The target is a resolvase HTH domain-containing protein from Roseobacteraceae.

Target sequence: MAHAKASADAPRKYRGKKPSFDRQTFNVVQSMLVKKAHTVSAIARETNLSRQAVLRIRDEPEAADAALKRWGM

Starting nanobody, numbered sequentially along the chain: QVQLVESGGGSVQAGGSLRLSCAASGNISSSDSWGWFRQAPGKEREGVAALFGGIGFTYYADSVKGRFTVSLDNAKNTVYLQMNSLKPEDTALYYCAAIDRSRRRRRFSWSNAQYWGQGTQVTVSA

Backbone model:
């Protein structure tokens, strides 16, 4: 996992829920979604994410990115 | 048991090209996923390119799109990374990895690939 991330982070109550994915997985899922050639289920299977996580990246990409930033991810 | 061996690294001037090879020994399926990662001194390892065999999708990091191309030669059990228009920022130790999406219900992470090579150095001079 990424070095030293927890020690510099804001208190948990201000950060919200920790994302179930890391930055690189977020970037991969976004790339798969841009092609529009793959179903949510196929993307979830290939990236080992829940369908809900893929849907959040698809539907609320700015919020997903912000959550990663709040957690130093 | 799978072993991965990278080759093709070296020194080149900016604007030049290199082709990295990653040869696999052992039982690896063309439906598995492959990745190229790099790590520069003092930086975190980053995914550069990947081939997701299950859906035939190729991923590239934004910093290398249009310059790098990943390909697979199934007959040779070898994945390649063609690197064109190289920049000093591409200087790094480059790793090949086999990305195991296994049915163990684990969170996906590029850093948790099941098989890794030893790495090959790429140095790009201004």
């Amino acid at each position: 996992m990424a070095h030293a991330k927890a020690s510099a982070d804001a208190p948990r109550k201000y950060r919200g829920k920790k994302p179930s994915f890391d930055r690189q997985t977020f970037n991969v899922v976004q790339s798969m979604l841009v092609k529009k050639a793959h179903t949510v289920s196929a993307i979830a299977r290939e990236t080992n994410l829940s369908r809900q996580a893929v849907l959040r990246i698809r539907d609320e990409p700015e919020a997903a990115d912000a959550a990663l930033k709040r957690w130093g991810m | 048991q799978v072993q991965l061996v990278e080759s093709g690294g070296g020194s080149v001037q900016a604007g030049g090209s290199l082709r990295l090879s990653c040869a696999a020994s052992g039982n690896i399926s063309s439906s598995d996923s492959w990745g190229w990662f790099r790590q520069a001194p003092g930086k975190e390892r980053e995914g550069v390119a990947a081939l997701f065999g299950g859906i035939g999708f190729t991923y590239y990091a934004d910093s290398v799109k249009g310059r790098f191309t990943v390909s697979l030669d199934n007959a040779k059990n070898t994945v390649y990374l063609q690197m064109n228009s190289l920049k000093p920022e591409d200087t790094a130790l480059y790793y090949c990895a086999a990305i195991d999406r296994s049915r163990r219900r684990r969170r996906f992470s590029w850093s948790n690939a099941q098989y890794w090579g030893q790495g090959t150095q790429v140095t790009v001079s201004a």

The structures and outcomes below are computer predictions of binding, not measurements.

## Two hydrophobic residues in CDR2

The binder's F52 rests against target V28 and M32, and its I55 against target M32, H38 and E46. Might F52Y+I55N be expected to bind more poorly? Yes, far poorer binding is predicted, and the model cannot place the candidate reliably. Both replacements bring polar groups toward M32, which may prefer greasy neighbors.

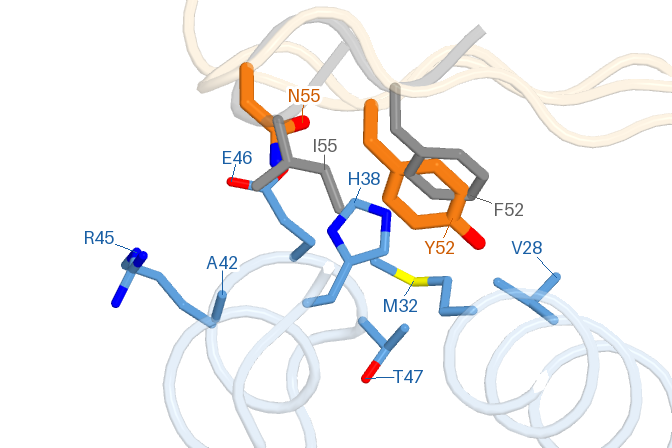
F52Y+I55N near target V28, M32, H38 and E46, with old side chains gray, new ones orange and target residues blue. In every panel, a dashed line is a polar contact in that particular model; the discussion ignores those that don't recur across predictions.

## Across CDR1 and CDR2

The binder's S33 grazes target E46, while Y59 lies across target N27, V28 and S31, sharing V28 with F52. If built, would S33Y+F52Y+Y59E beat the starting design? Probably not; it is predicted to fall far short. No dependable binding position emerges. A charge beside V28 could be costly, but any of the three replacements may contribute.

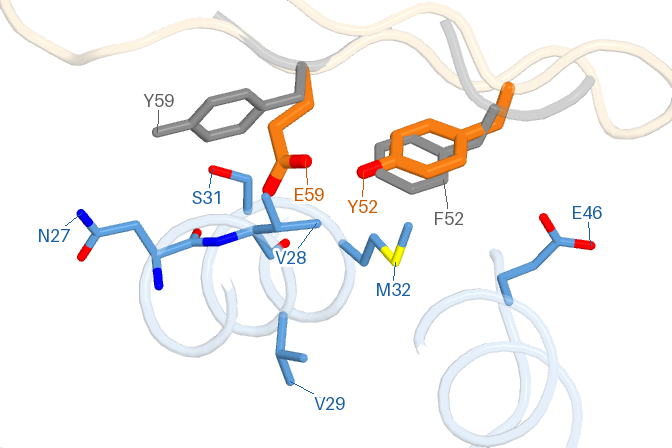
Y59E and F52Y near target N27, V28, S31 and M32, with the candidate overlaid on the earlier design's pose.

## A hydroxyl at 57

The binder's F57 touches target S31, M32 and K35. Does F57Y make the association less stable? Yes, the modelled association is less stable, and its geometry becomes uncertain. Tyrosine adds only a hydroxyl, which may lack room or a hydrogen-bond partner here.

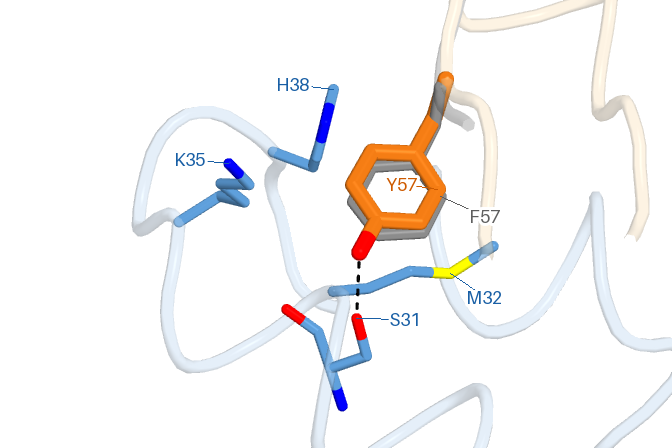
F57Y beside target S31, M32, K35 and H38.

## Positions 106 and 108

In the binder's CDR3, R106 makes a backbone hydrogen bond to target N48, and F108 makes one to target T25 while leaning against it. What's the predicted effect of R106N+F108Y on binding? Neutral. Both new residues merely brush N48, suggesting that the original contacts are dispensable. The starting design stays.

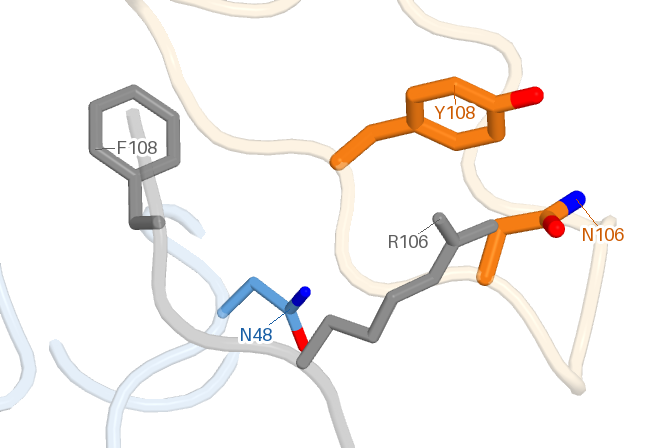
R106N+F108Y near target N48, with the old binder overlaid on the new pose.

## Methionine at 55

The binder's I55 sits among target M32, H38 and E46. Is the computed effect of I55M on affinity enhancing, neutral or detrimental? Neutral. Methionine keeps all three neighbors. Binder F57 and S111 pick up target H38 and Q24, respectively, while binder R101 loses its packing against E46. The site seems to accept another flexible, nonpolar shape, but I55 is retained.

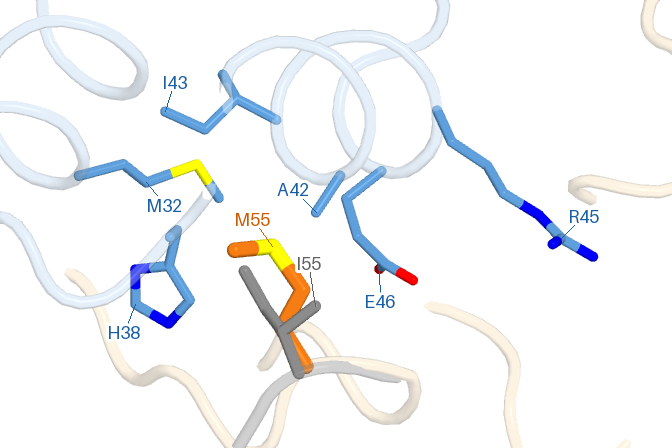
I55M among target M32, H38, A42 and E46.

## Aspartate at 59

The binder's Y59 covers target N27, V28 and S31. Might Y59D be expected to weaken binding? Yes, the prediction is much poorer, with no trustworthy arrangement of the complex. This single replacement shows that the position matters: a short, charged side chain probably cannot substitute for a broad ring against V28.

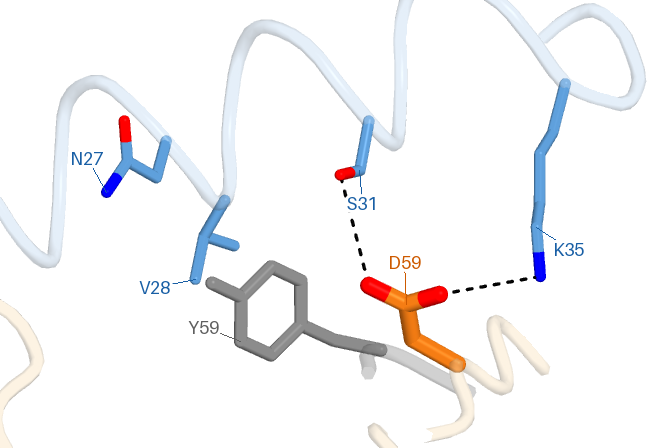
Y59D facing target N27, V28 and S31.

## Threonine at 110

The binder's W110 lies against target Q24. Would W110T, once built, outdo the best design so far? Probably not; predicted binding falls a long way, and the model finds no convincing fit. Threonine likely offers too little surface to replace an aromatic ring on this helix.

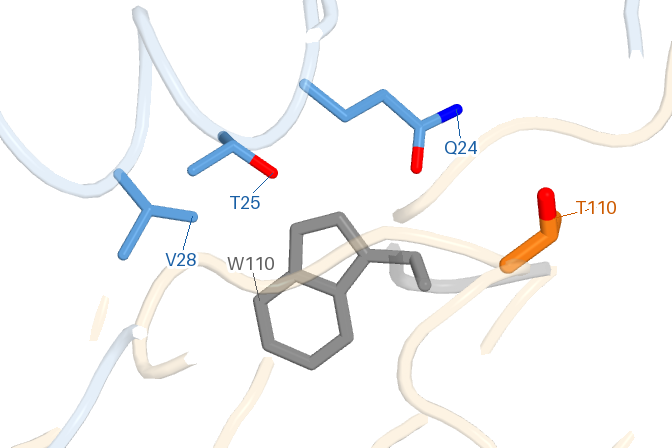
W110T near target Q24, T25 and V28, with the candidate overlaid on the earlier design's pose.

## Trading rings between loops

Y59N+R106F removes the binder's ring over target N27, V28 and S31 and adds one where R106 bonds to target N48. Does the association become less stable? Yes, far less stable in the model, with no well-defined pose. Asparagine is uncharged, so lost ring surface at 59 is a plausible cause, though R106F may share the blame.

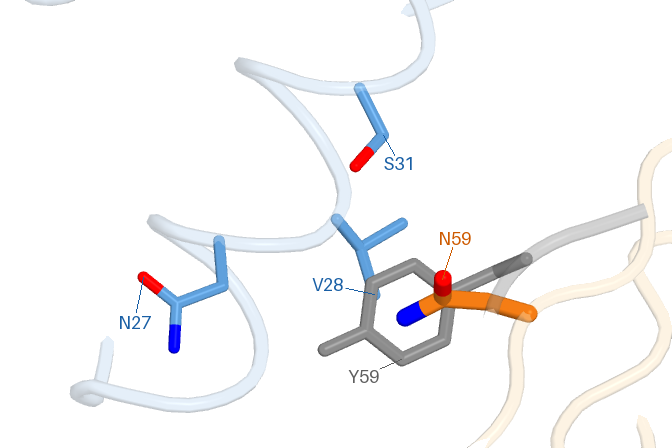
Y59N beside target N27, V28 and S31.

## Leucine and aspartate

Y59L+F108D replaces the binder's rings at target V28 and T25, respectively. What is the expected effect on binding? Negative, and strongly so. The candidate's placement is unreliable. Leucine may cover less than tyrosine does, and aspartate brings a charge to the interface, but their effects cannot be separated.

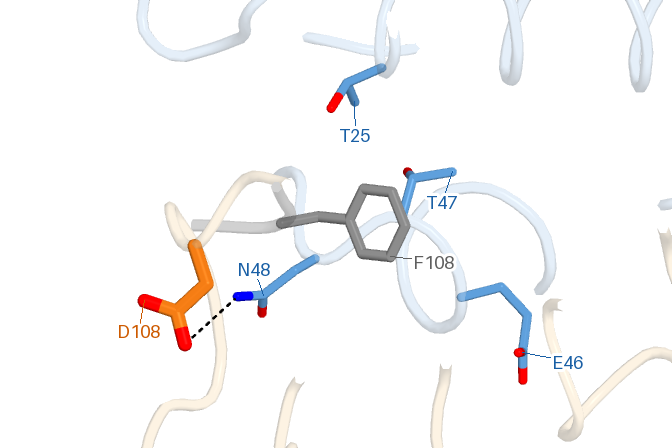
F108D near target T25, E46, T47 and N48.

## Proline in CDR3

The binder's A113 has no lasting contact with the target. How should the predicted effect of A113P on affinity be classified? Enhancing. Proline also stays clear of the target, but nearby binder S111 gains a hydrogen bond to target T25. Proline restricts the backbone and may hold the loop in a useful shape. This becomes the best design so far.

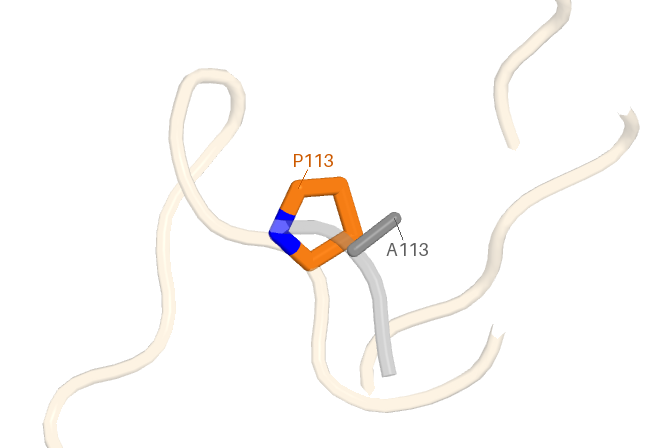
A113P, with no target residue close enough to be drawn.

## Positions 53 and 111

The binder's G53 just reaches target E46, and S111 hydrogen-bonds to target D22 and T25. Might G53N+S111D be expected to bind more poorly? Yes, poorer binding is expected. N53 makes no steady contact, and D111 presses against the like-charged D22, suggesting repulsion. The binder also loses G54's backbone hydrogen bond to target E46, and the contacts its R45 and W110 make with target Q24.

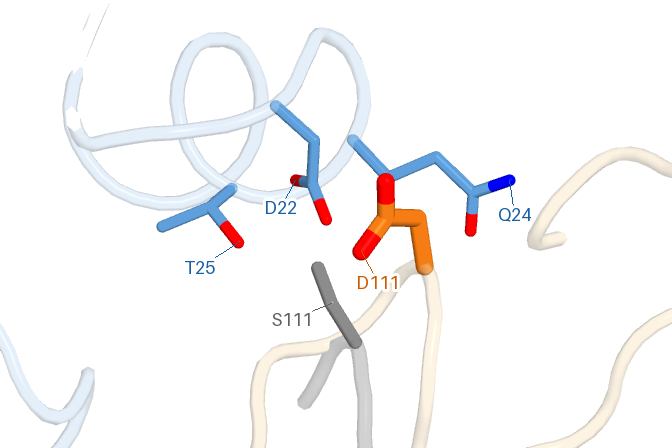
S111D beside target D22, Q24 and T25.

## Positions 99 and 101

The binder's I99 stays off the target, while R101 forms a salt bridge with target E46 and sits near the positive target R45. Would I99T+R101A beat the best design so far? Probably not; they are predicted to be even. Neither new residue holds a contact. Binder R105 gains a backbone hydrogen bond to target N48, while S111 loses its bond to T25. Removing an attraction and a repulsion together may cancel out. Neither replacement is kept.

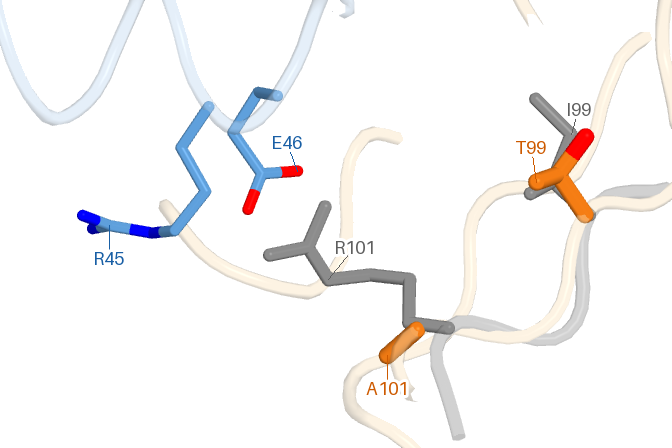
I99T+R101A near target R45 and E46.

## Around target M32

The binder's F52, I55 and F57 all touch target M32, with F52 now also reaching E46. Does F52W+I55D+F57Y destabilize the association? Yes, severely, according to the model, which cannot settle on a pose. F57Y already scored poorly alone; extra bulk at 52 and a negative charge near target E46 may compound the problem.

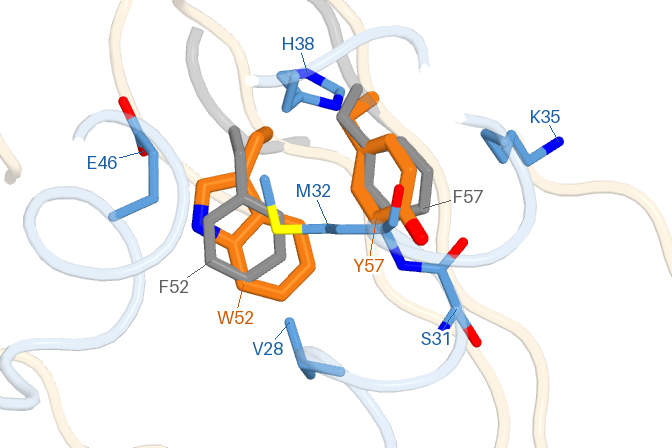
F52W and F57Y near target V28, S31, M32 and K35.

## Two rings in CDR3

In the best design so far, F108 only skims target N48, and W110 contacts target Q24 and V28. What's the modelled effect of F108N+W110F on binding? Positive, and both are carried forward.

N108 makes a backbone hydrogen bond to N48, and F110 keeps both of tryptophan's partners. Binder R104 and R105 gain contacts around target R45 and N48, although bonds to target Q24 and T25 and Y59's contact with N27 are lost. A smaller ring evidently suffices at 110, and the pair may let the loop settle differently. Neither replacement can be credited alone.

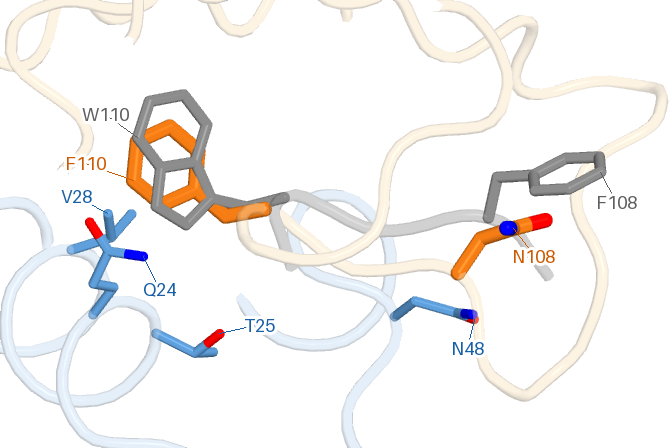
F108N+W110F near target Q24, T25, V28 and N48.

## The glycine pair

The binder's G53 and G54 both make backbone hydrogen bonds to target E46. Is G53S+G54I predicted to be enhancing, neutral or detrimental for affinity? Detrimental. S53 retains only a glancing contact, while I54 keeps its bond and leans on E46. Binder I55 and S111 also gain contacts, so the interactions alone don't explain the decline. The turn may need glycine's backbone freedom.

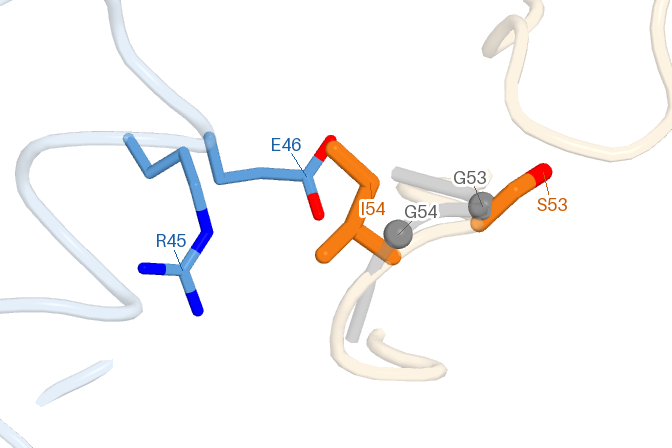
G53S+G54I beside target R45 and E46.

## A ring and two arginines

The binder's F52 meets target V28, M32 and E46. Its R104 bonds to the backbone of target R45 and touches N48, where R105 makes a backbone hydrogen bond. Might F52Y+R104N+R105S be expected to bind more poorly? Yes, much more poorly, by prediction.

Y52 keeps the same neighbors, but N104 disengages and S105 hardly reaches N48. Binder R101 gains contacts with E46, while F110 loses V28. Every candidate containing F52Y has fared badly, so the hydroxyl is suspect, though it is never tested alone.

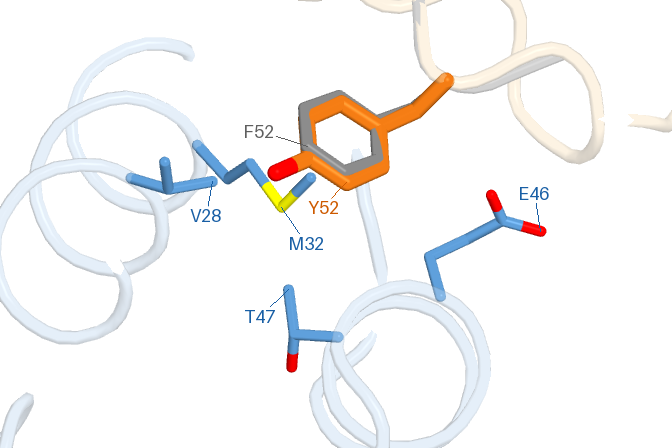
F52Y against target V28, M32, E46 and T47.

## Positions 59 and 111

The binder's Y59 now touches target V28 and S31, and S111 hydrogen-bonds to target D22. If made, would Y59L+S111E beat the best design so far? Probably not; it is predicted to trail by a wide margin.

L59 keeps only V28, and E111 rests on target Q24 with no bond to D22. Binder F110 loses V28, and binder G47 loses its backbone bond to Q24. Reduced coverage at 59 and another acid near D22 both plausibly contribute.

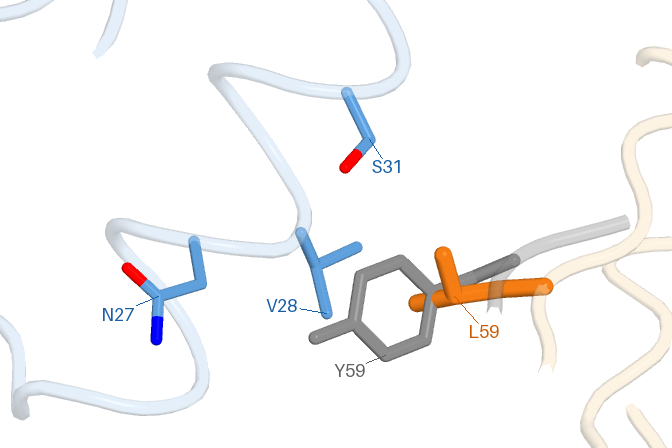
Y59L facing target N27, V28 and S31.

## Two valines and an arginine

The binder's I99 makes no steady contact, S109 brushes target T25 and T47, and S111 bonds to target D22. Does I99V+S109V+S111R make the association less stable? No, it is predicted to become more stable, and all three are kept.

Neither valine holds a contact, but R111 lies against D22, forms a salt bridge with it and hydrogen-bonds to the backbone of target S20. Binder Y59, R106 and N108 gain target N27, R45 and T25, respectively, while R104 and R105 lose their contacts. Charge pairing is the likeliest explanation and fits the results with acids at 111, although the valines may help indirectly.

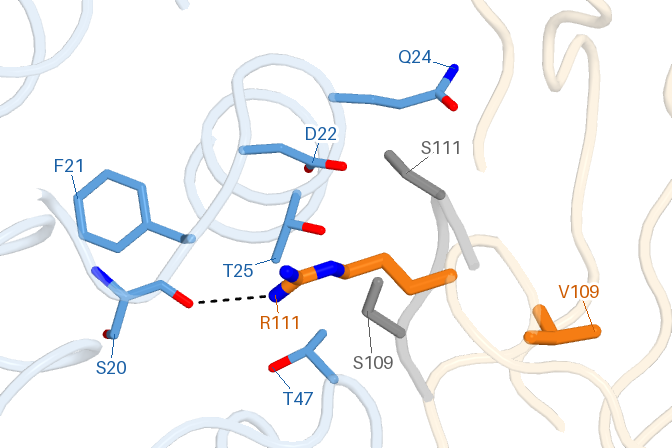
S109V and S111R near target S20, D22, T25 and T47.

## What this target wants

The best design overall carries I99V+F108N+S109V+W110F+S111R+A113P. Its predicted binding is far better than the start's, with moderate confidence in the interface.

Final sequence: QVQLVESGGGSVQAGGSLRLSCAASGNISSSDSWGWFRQAPGKEREGVAALFGGIGFTYYADSVKGRFTVSLDNAKNTVYLQMNSLKPEDTALYYCAAVDRSRRRRRNVFRNPQYWGQGTQVTVSA

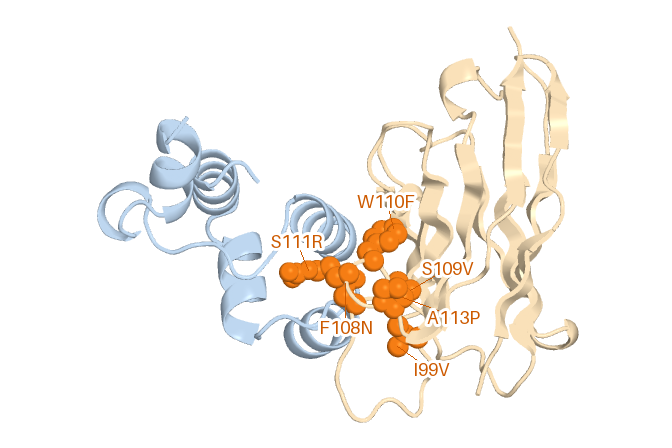
The final complex, with the target pale blue, the binder pale orange and side chains that differ from the start as orange spheres.

The predictions favor a largely hydrophobic CDR2 face over target V28 and M32: phenylalanines at binder positions 52 and 57, isoleucine or methionine at 55, and tyrosine at 59. They also favor keeping binder glycines 53 and 54 beside target E46.

In CDR3, the favored combination is an aromatic ring at 110 against target Q24 and V28, asparagine at 108 hydrogen-bonding to target T25 and T47, arginine at 111 pairing with target D22, and proline at 113, probably as a brace for the loop.

The predictions argue against removing the ring at 59 or 110 and against a hydroxyl at 57. Less certainly, since these replacements come only in combinations, they disfavor tyrosine or tryptophan at 52, asparagine or aspartate at 55, and an acidic side chain at 111.